# Design review: a minibinder for a Bacteroides DUF1893 protein

The target was a DUF1893 domain-containing protein from Bacteroides.

Target sequence: MYQADSAFMKGAAIADKVIGKGAAALMVLGGFKTVYADIISTPALALLCEAGIETTFAQEVPHIINRDKTGWCPLETACMELNTVEEMYPVIQNFISRIRAK

Starting binder: MLKSFKSKVIIEFKDKGKTRTLTFEVTEDNLDEFKKILRKILKNGRPKITIDPPDDDDYNADSYIASIIFLKAIIEVLKKQ

Folding the sequences together gives this model.
Amino acid sequence: MYQADSAFMKGAAIADKVIGKGAAALMVLGGFKTVYADIISTPALALLCEAGIETTFAQEVPHIINRDKTGWCPLETACMELNTVEEMYPVIQNFISRIRAK
Amino acid sequence: MLKSFKSKVIIEFKDKGKTRTLTFEVTEDNLDEFKKILRKILKNGRPKITIDPPDDDDYNADSYIASIIFLKAIIEVLKKQ
Repeated sequence: MYQADSAFMKGAAIADKVIGKGAAALMVLGGFKTVYADIISTPALALLCEAGIETTFAQEVPHIINRDKTGWCPLETACMELNTVEEMYPVIQNFISRIRAK
Repeated sequence: MLKSFKSKVIIEFKDKGKTRTLTFEVTEDNLDEFKKILRKILKNGRPKITIDPPDDDDYNADSYIASIIFLKAIIEVLKKQ
């Protein structure tokens, strides 16, 4: 009881504008208890729900799309076939590194 | 080619029983400084964090990327290790 309370009592709440599967994975790793999204993708919502995180949102979409509207956001695509947040973290890290390296 | 990303980050937390709200404009240049401040805030309790990147076009693709960058920094602090 005390150890479980300590772990859960450190969880935070987060609100974000757009939550795709990669963001959901980070929120699971961060230990958030509640999440709010303006826009959330179906795979992201599934991941948060599987983790037991209380999630509310204004709009659910099938996937986060890219800026040009030609397909999925590259990070959404990269995480699509991954099942665990542990798998997704290095993919997210690489994505960020590639964007920042320009 | 790219791109300084930035986001407004709003942190609500309890400080000595009183609710406080701090608003930051987090950029890649001040990210380490932001993480230090967040670490101090976490000693005071469990915050509510809002990531509010600038609006972009209808699909918010740049907003999502900014959110990912700053969310990763936030969870690095929350995990503590």

All structures and binding effects here are a prediction model's presumably reasonable guesses, not measurements.

## Step 1: I68Y and E76M

Replacing two residues in the binder's second helix, I68Y and E76M, reduced predicted binding. Y68 gave up target A23 for G22 and L26, while position 76 lost a marginal contact. The binder shifted and lost its salt bridges to target K17, perhaps because the ring was too bulky.

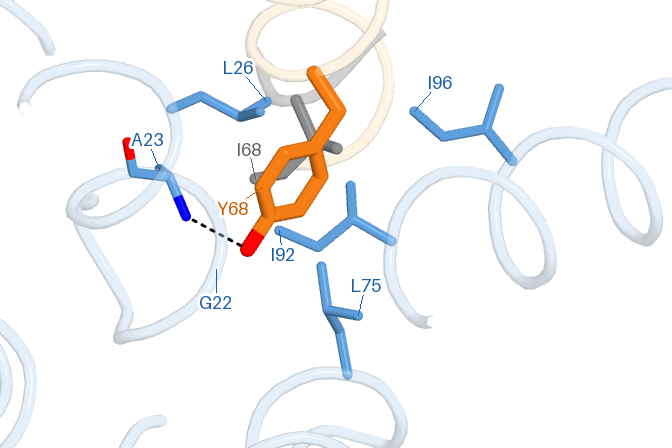
I68Y near target G22, A23, L26, L75, I92 and I96, with the old side chain gray, the new one orange and target residues blue. The close-ups each come from a single predicted structure, whose polar contacts are dashed; the text counts only contacts that most of the models share.

## Step 2: D52E and E76R

D52E with E76R gave a predicted loss. Binder D52, in the third strand, had formed a salt bridge with target K17; the longer glutamate did not, despite its identical charge. Binder R76 found no lasting partner.

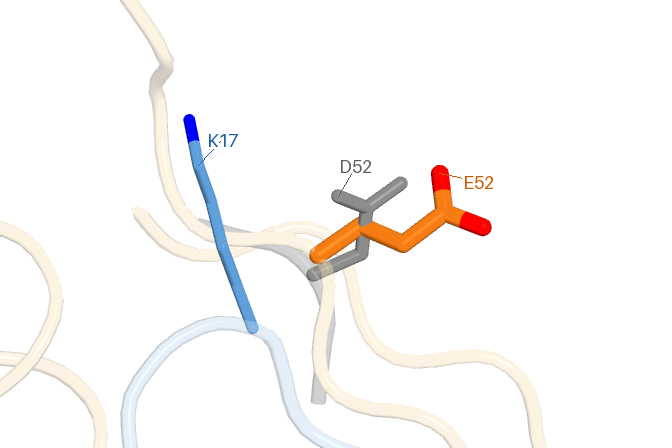
D52E beside target K17.

## Step 3: D62F

D62F left predicted binding essentially unchanged and was not kept. The second helix lost a salt bridge to target R67 and the phenylalanine made no stable contact, suggesting that this charge pair was dispensable.

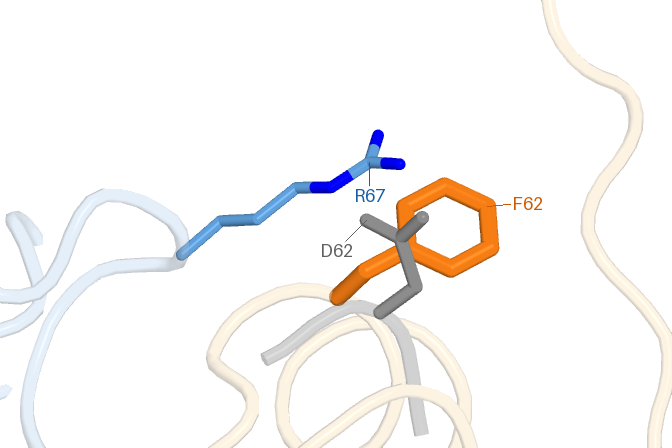
D62F beside target R67.

## Step 4: Y64D

Y64D, in the second helix, was computed to be unfavorable. The tyrosine had nestled among target V18, I19, G20, A23, I64, C73 and L75. Aspartate touched V18 and hydrogen-bonded to the G20 backbone, but probably underfilled this largely nonpolar pocket while bringing a like charge near target E76.

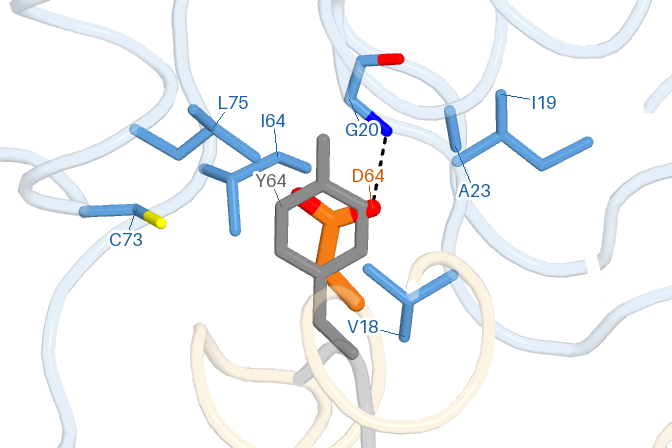
Y64D among target V18, I19, G20, A23, I64, C73 and L75.

## Step 5: T50V

T50V reduced predicted binding. Both side chains rested against target A15 from the third strand, and the small contact changes elsewhere did not clearly explain the result.

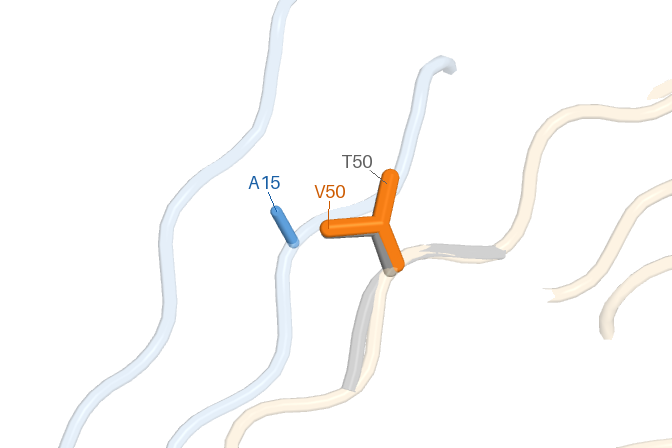
T50V beside target A15.

## Step 6: I49W

I49W was computed to be neutral and was not adopted. Tryptophan preserved this strand position's backbone hydrogen bonds to target A13 and A15 and reached I14 and F32. Binder P47 lost its backbone bond to target A13, possibly offsetting the added packing.

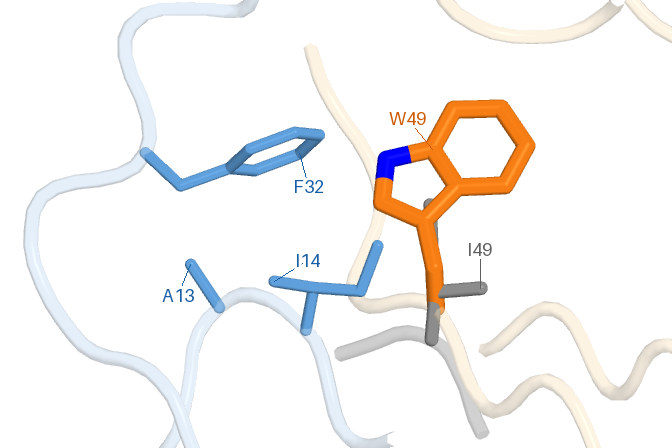
I49W near target A13, I14 and F32.

## Step 7: I49K

I49K caused a large predicted loss. The binder could no longer be placed reliably, leaving no contacts to compare. Since isoleucine and tryptophan both fitted, a charge was probably poorly tolerated beside the target's nonpolar I14 and F32.

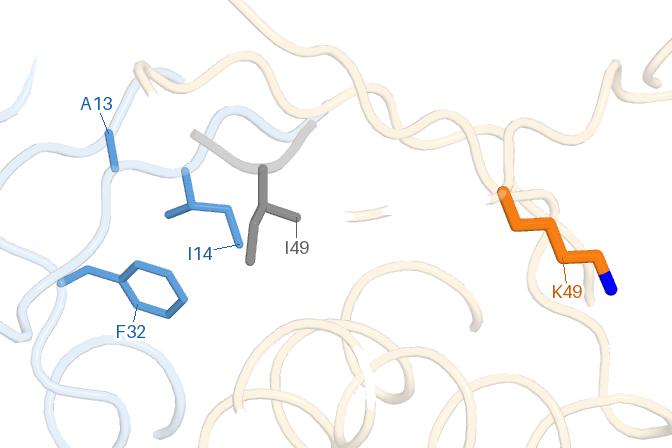
I49K laid onto the earlier design's pose, near target A13, I14 and F32.

## Step 8: P53W and Y64M

Together, P53W and Y64M were computed to be unfavorable. In its loop, W53 retained proline's contacts with target K17 and added a hydrogen bond to D16. M64 still met target I64, C73 and L75 but lost the rest of the pocket, a plausible cause that was not isolated.

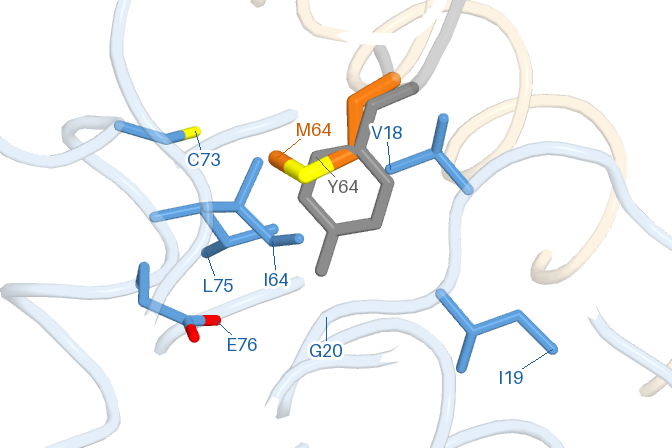
Y64M among target V18, I19, G20, I64, C73, L75 and E76.

## Step 9: M1S

M1S improved predicted binding, and this variant became the working design. Both methionine and serine only grazed target K102 from the binder's N-terminus. Binder I68 gained contact with target G22, but nothing local explained the gain.

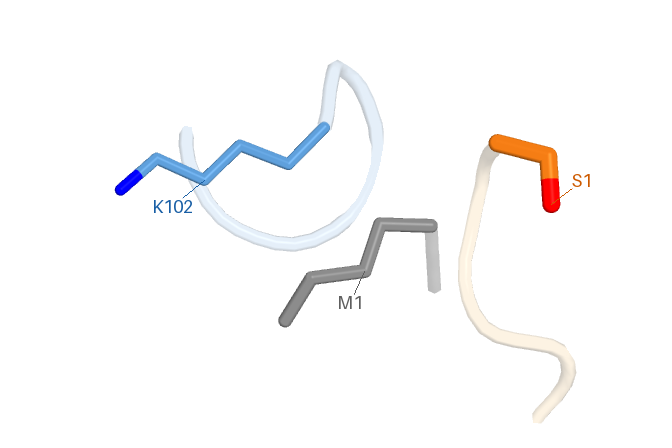
M1S near target K102.

## Step 10: L42I and L78S

Predicted binding was reduced by L42I with L78S. I42, in the first helix, newly reached target F8 and M9. In the second helix, L78 had covered target M9, G30 and F32, whereas serine met only F8, so the lost nonpolar cover may have outweighed the additions.

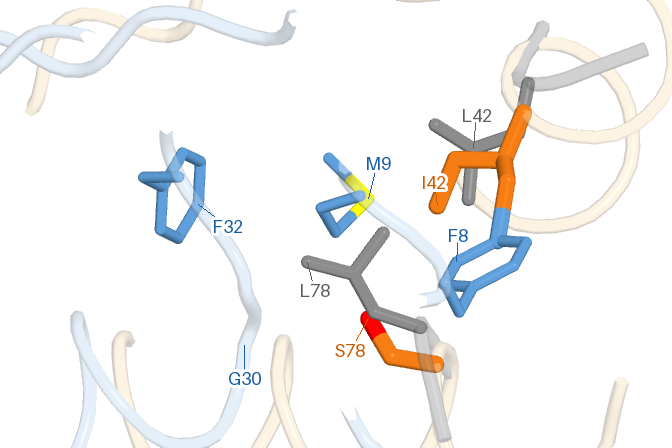
L78S and L42I near target F8, M9, G30 and F32.

## Step 11: P54S and Y64E

Combining P54S and Y64E brought a predicted loss. Binder loop position 54 lost only a faint contact with target K17. E64 hydrogen-bonded to the target backbone at G20 and A23, but abandoned I64, C73 and L75 and, like aspartate, lay near the target's negative E76.

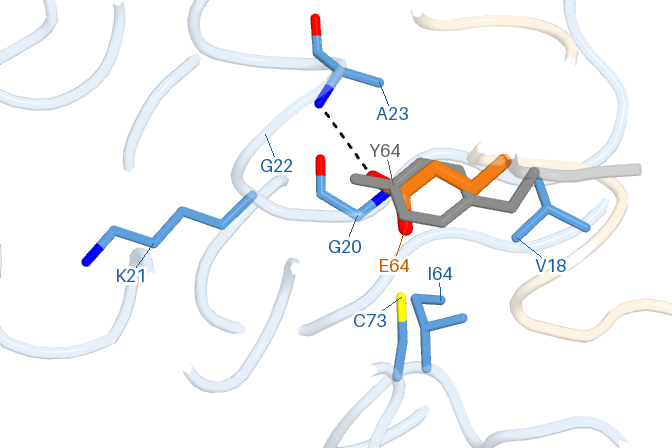
Y64E among target V18, G20, K21, G22, A23, I64 and C73.

## Step 12: D62Y and K72L

The pair D62Y and K72L was computed to be unfavorable. Y62 lost the salt bridge to target R67, while L72 added target L26 and I92 to lysine's contacts with Y89, Q93 and I96. Because D62F had been neutral, K72L was the likelier cause despite its wider packing, though it was never tried alone.

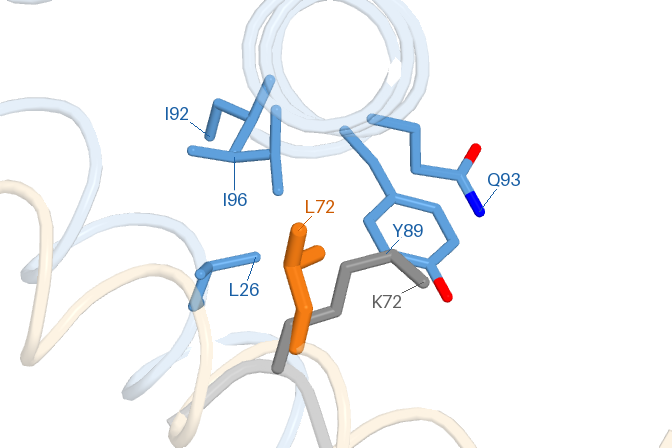
K72L near target L26, Y89, I92, Q93 and I96.

## Step 13: A61E and S67K

A61E and S67K, both in the second helix, greatly reduced predicted binding. Position 61 moved from target N66 and R67 to P74. K67 replaced serine's hydrogen bond to target D16 with a salt bridge and reached the V18 backbone. Polar links to target K17 and K69 disappeared, possibly because accommodating the longer side chains disturbed the binder's preceding loop.

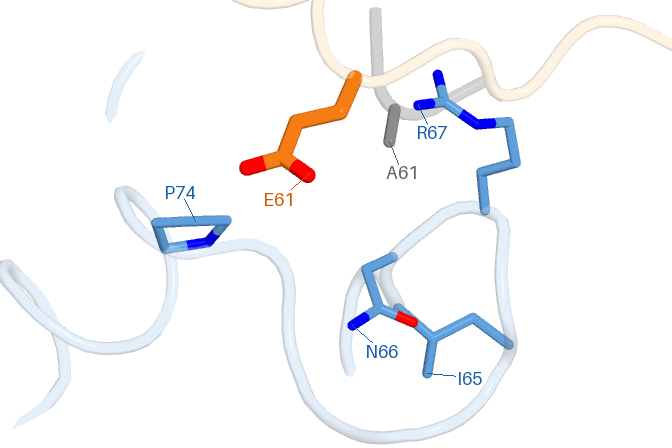
A61E near target I65, N66, R67 and P74.

## Step 14: Y59F and Y64H

Y59F with Y64H produced a predicted loss. Binder loop residue 59 exchanged target I65 and K69 for R67. H64 still bonded to the target backbone but no longer touched V18, I19 or I64, suggesting that the smaller, more polar ring filled the pocket less well.

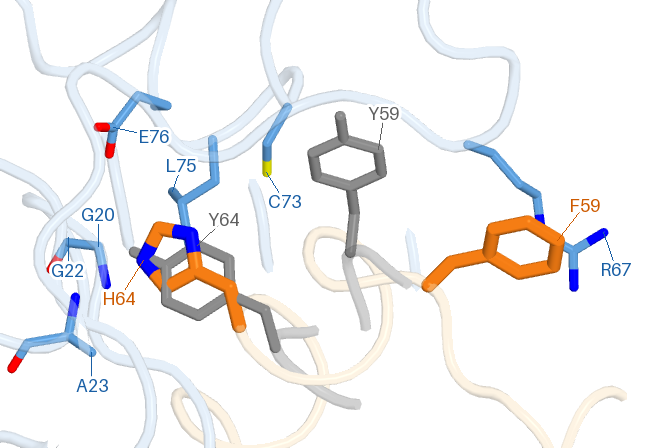
Y64H and Y59F near target G20, G22, A23, R67, C73, L75 and E76.

## Step 15: R46M

With R46M, predicted binding was about unchanged, so the working design retained arginine. Methionine kept this loop's contact with target G11 and added A12, implying that the charge mattered little in this design.

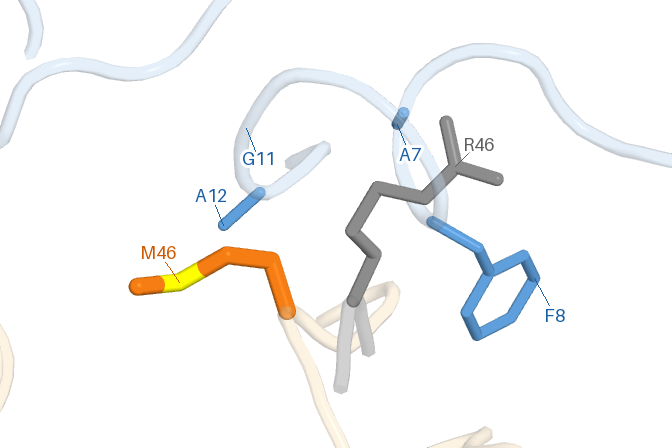
R46M near target A7, F8, G11 and A12.

## Step 16: K48N and A61E

K48N with A61E produced a predicted gain, and both entered the working design. Where lysine had simply leaned on target A13, N48 added hydrogen bonds to the A12 and A13 backbone, a role suited to its short amide. E61 touched target N66 and C73 and bonded to the R67 backbone.

Neither replacement was tested alone. However, the presence of A61E here suggested that the loss in step 13 came from S67K or from that particular pairing.

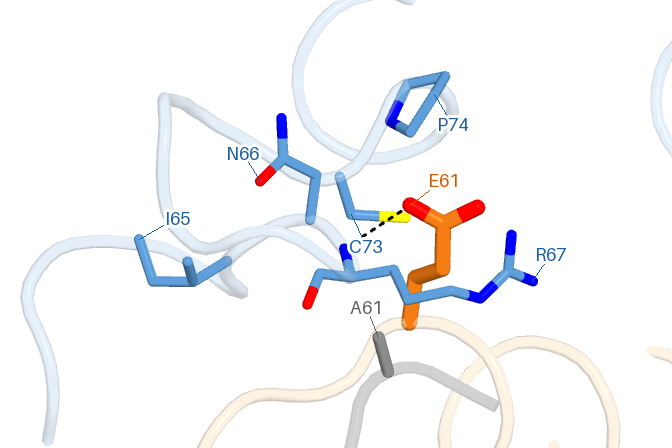
A61E near target I65, N66, R67, C73 and P74.

## Step 17: S63N and Y64F

S63N and Y64F together reduced predicted binding. Binder position 63 lost only a glancing contact with target V18. Lacking the hydroxyl, F64 lost the hydrogen bonds to the target's G22 and A23 backbone, along with contacts to I19, G20 and L75. That hydroxyl probably helped seat the ring.

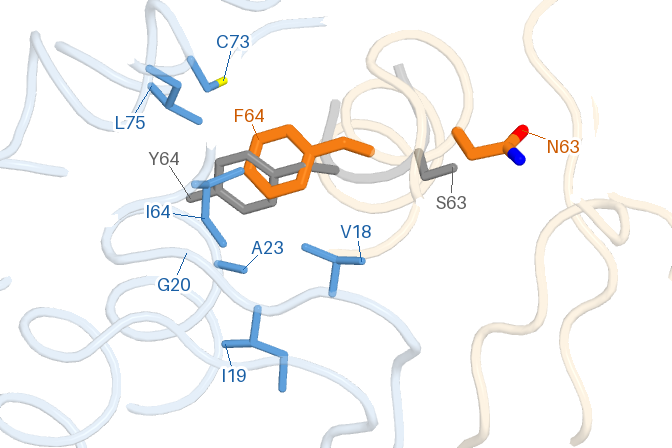
Y64F and S63N near target V18, I19, G20, A23, I64, C73 and L75.

## Step 18: E12W

E12W made no appreciable difference to predicted binding and was not carried forward. Glutamate in the first strand had no regular target partner; tryptophan reached target F8, but this extra contact apparently added little.

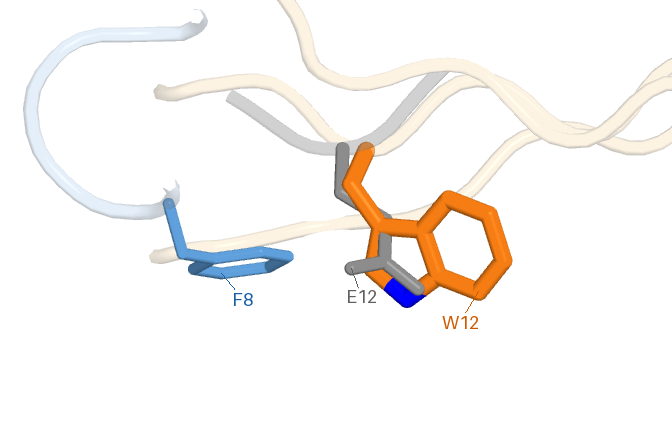
E12W beside target F8.

## The final design and what the target favored

The best design came from step 16 and carried M1S, K48N and A61E, a large predicted gain over the start, with a confidently modelled interface.

Final binder: SLKSFKSKVIIEFKDKGKTRTLTFEVTEDNLDEFKKILRKILKNGRPNITIDPPDDDDYNEDSYIASIIFLKAIIEVLKKQ

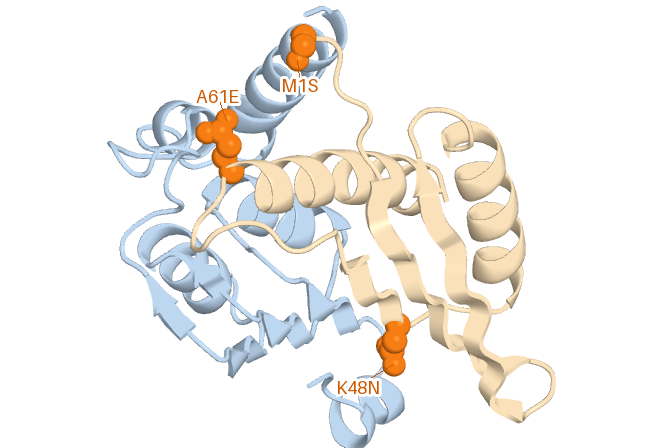
The final complex, with the target pale blue, the binder pale orange and side chains that differ from the start as orange spheres.

The predictions favored a binder strand paired with the target backbone at A13 and A15, with nonpolar residues at 49 and 51 and threonine rather than valine at 50. Nearby, binder D52 and D55 supplied negative charges for target K17. N48 and E61, which both bonded to the target backbone, were favored as a pair, and serine was preferred at position 1 for unclear reasons.

On the binder's second helix, the predictions favored tyrosine at 64, whose ring filled the pocket around target V18, C73 and L75 while its hydroxyl reached the backbone. Nonpolar I68, L71, I75 and L78 covered the target surface around A23, L26 and F32, while the small, polar S67 met target D16 and K72 met target Q93.

The predictions argued against lysine at binder position 49 and aspartate at 64. Less certainly, since the evidence came from paired replacements, they also disfavored the other residues tried at 64, lysine at 67, tyrosine at 68, leucine at 72 and serine at 78. Added nonpolar contact alone, as at 12, 46 and 49, brought no predicted gain.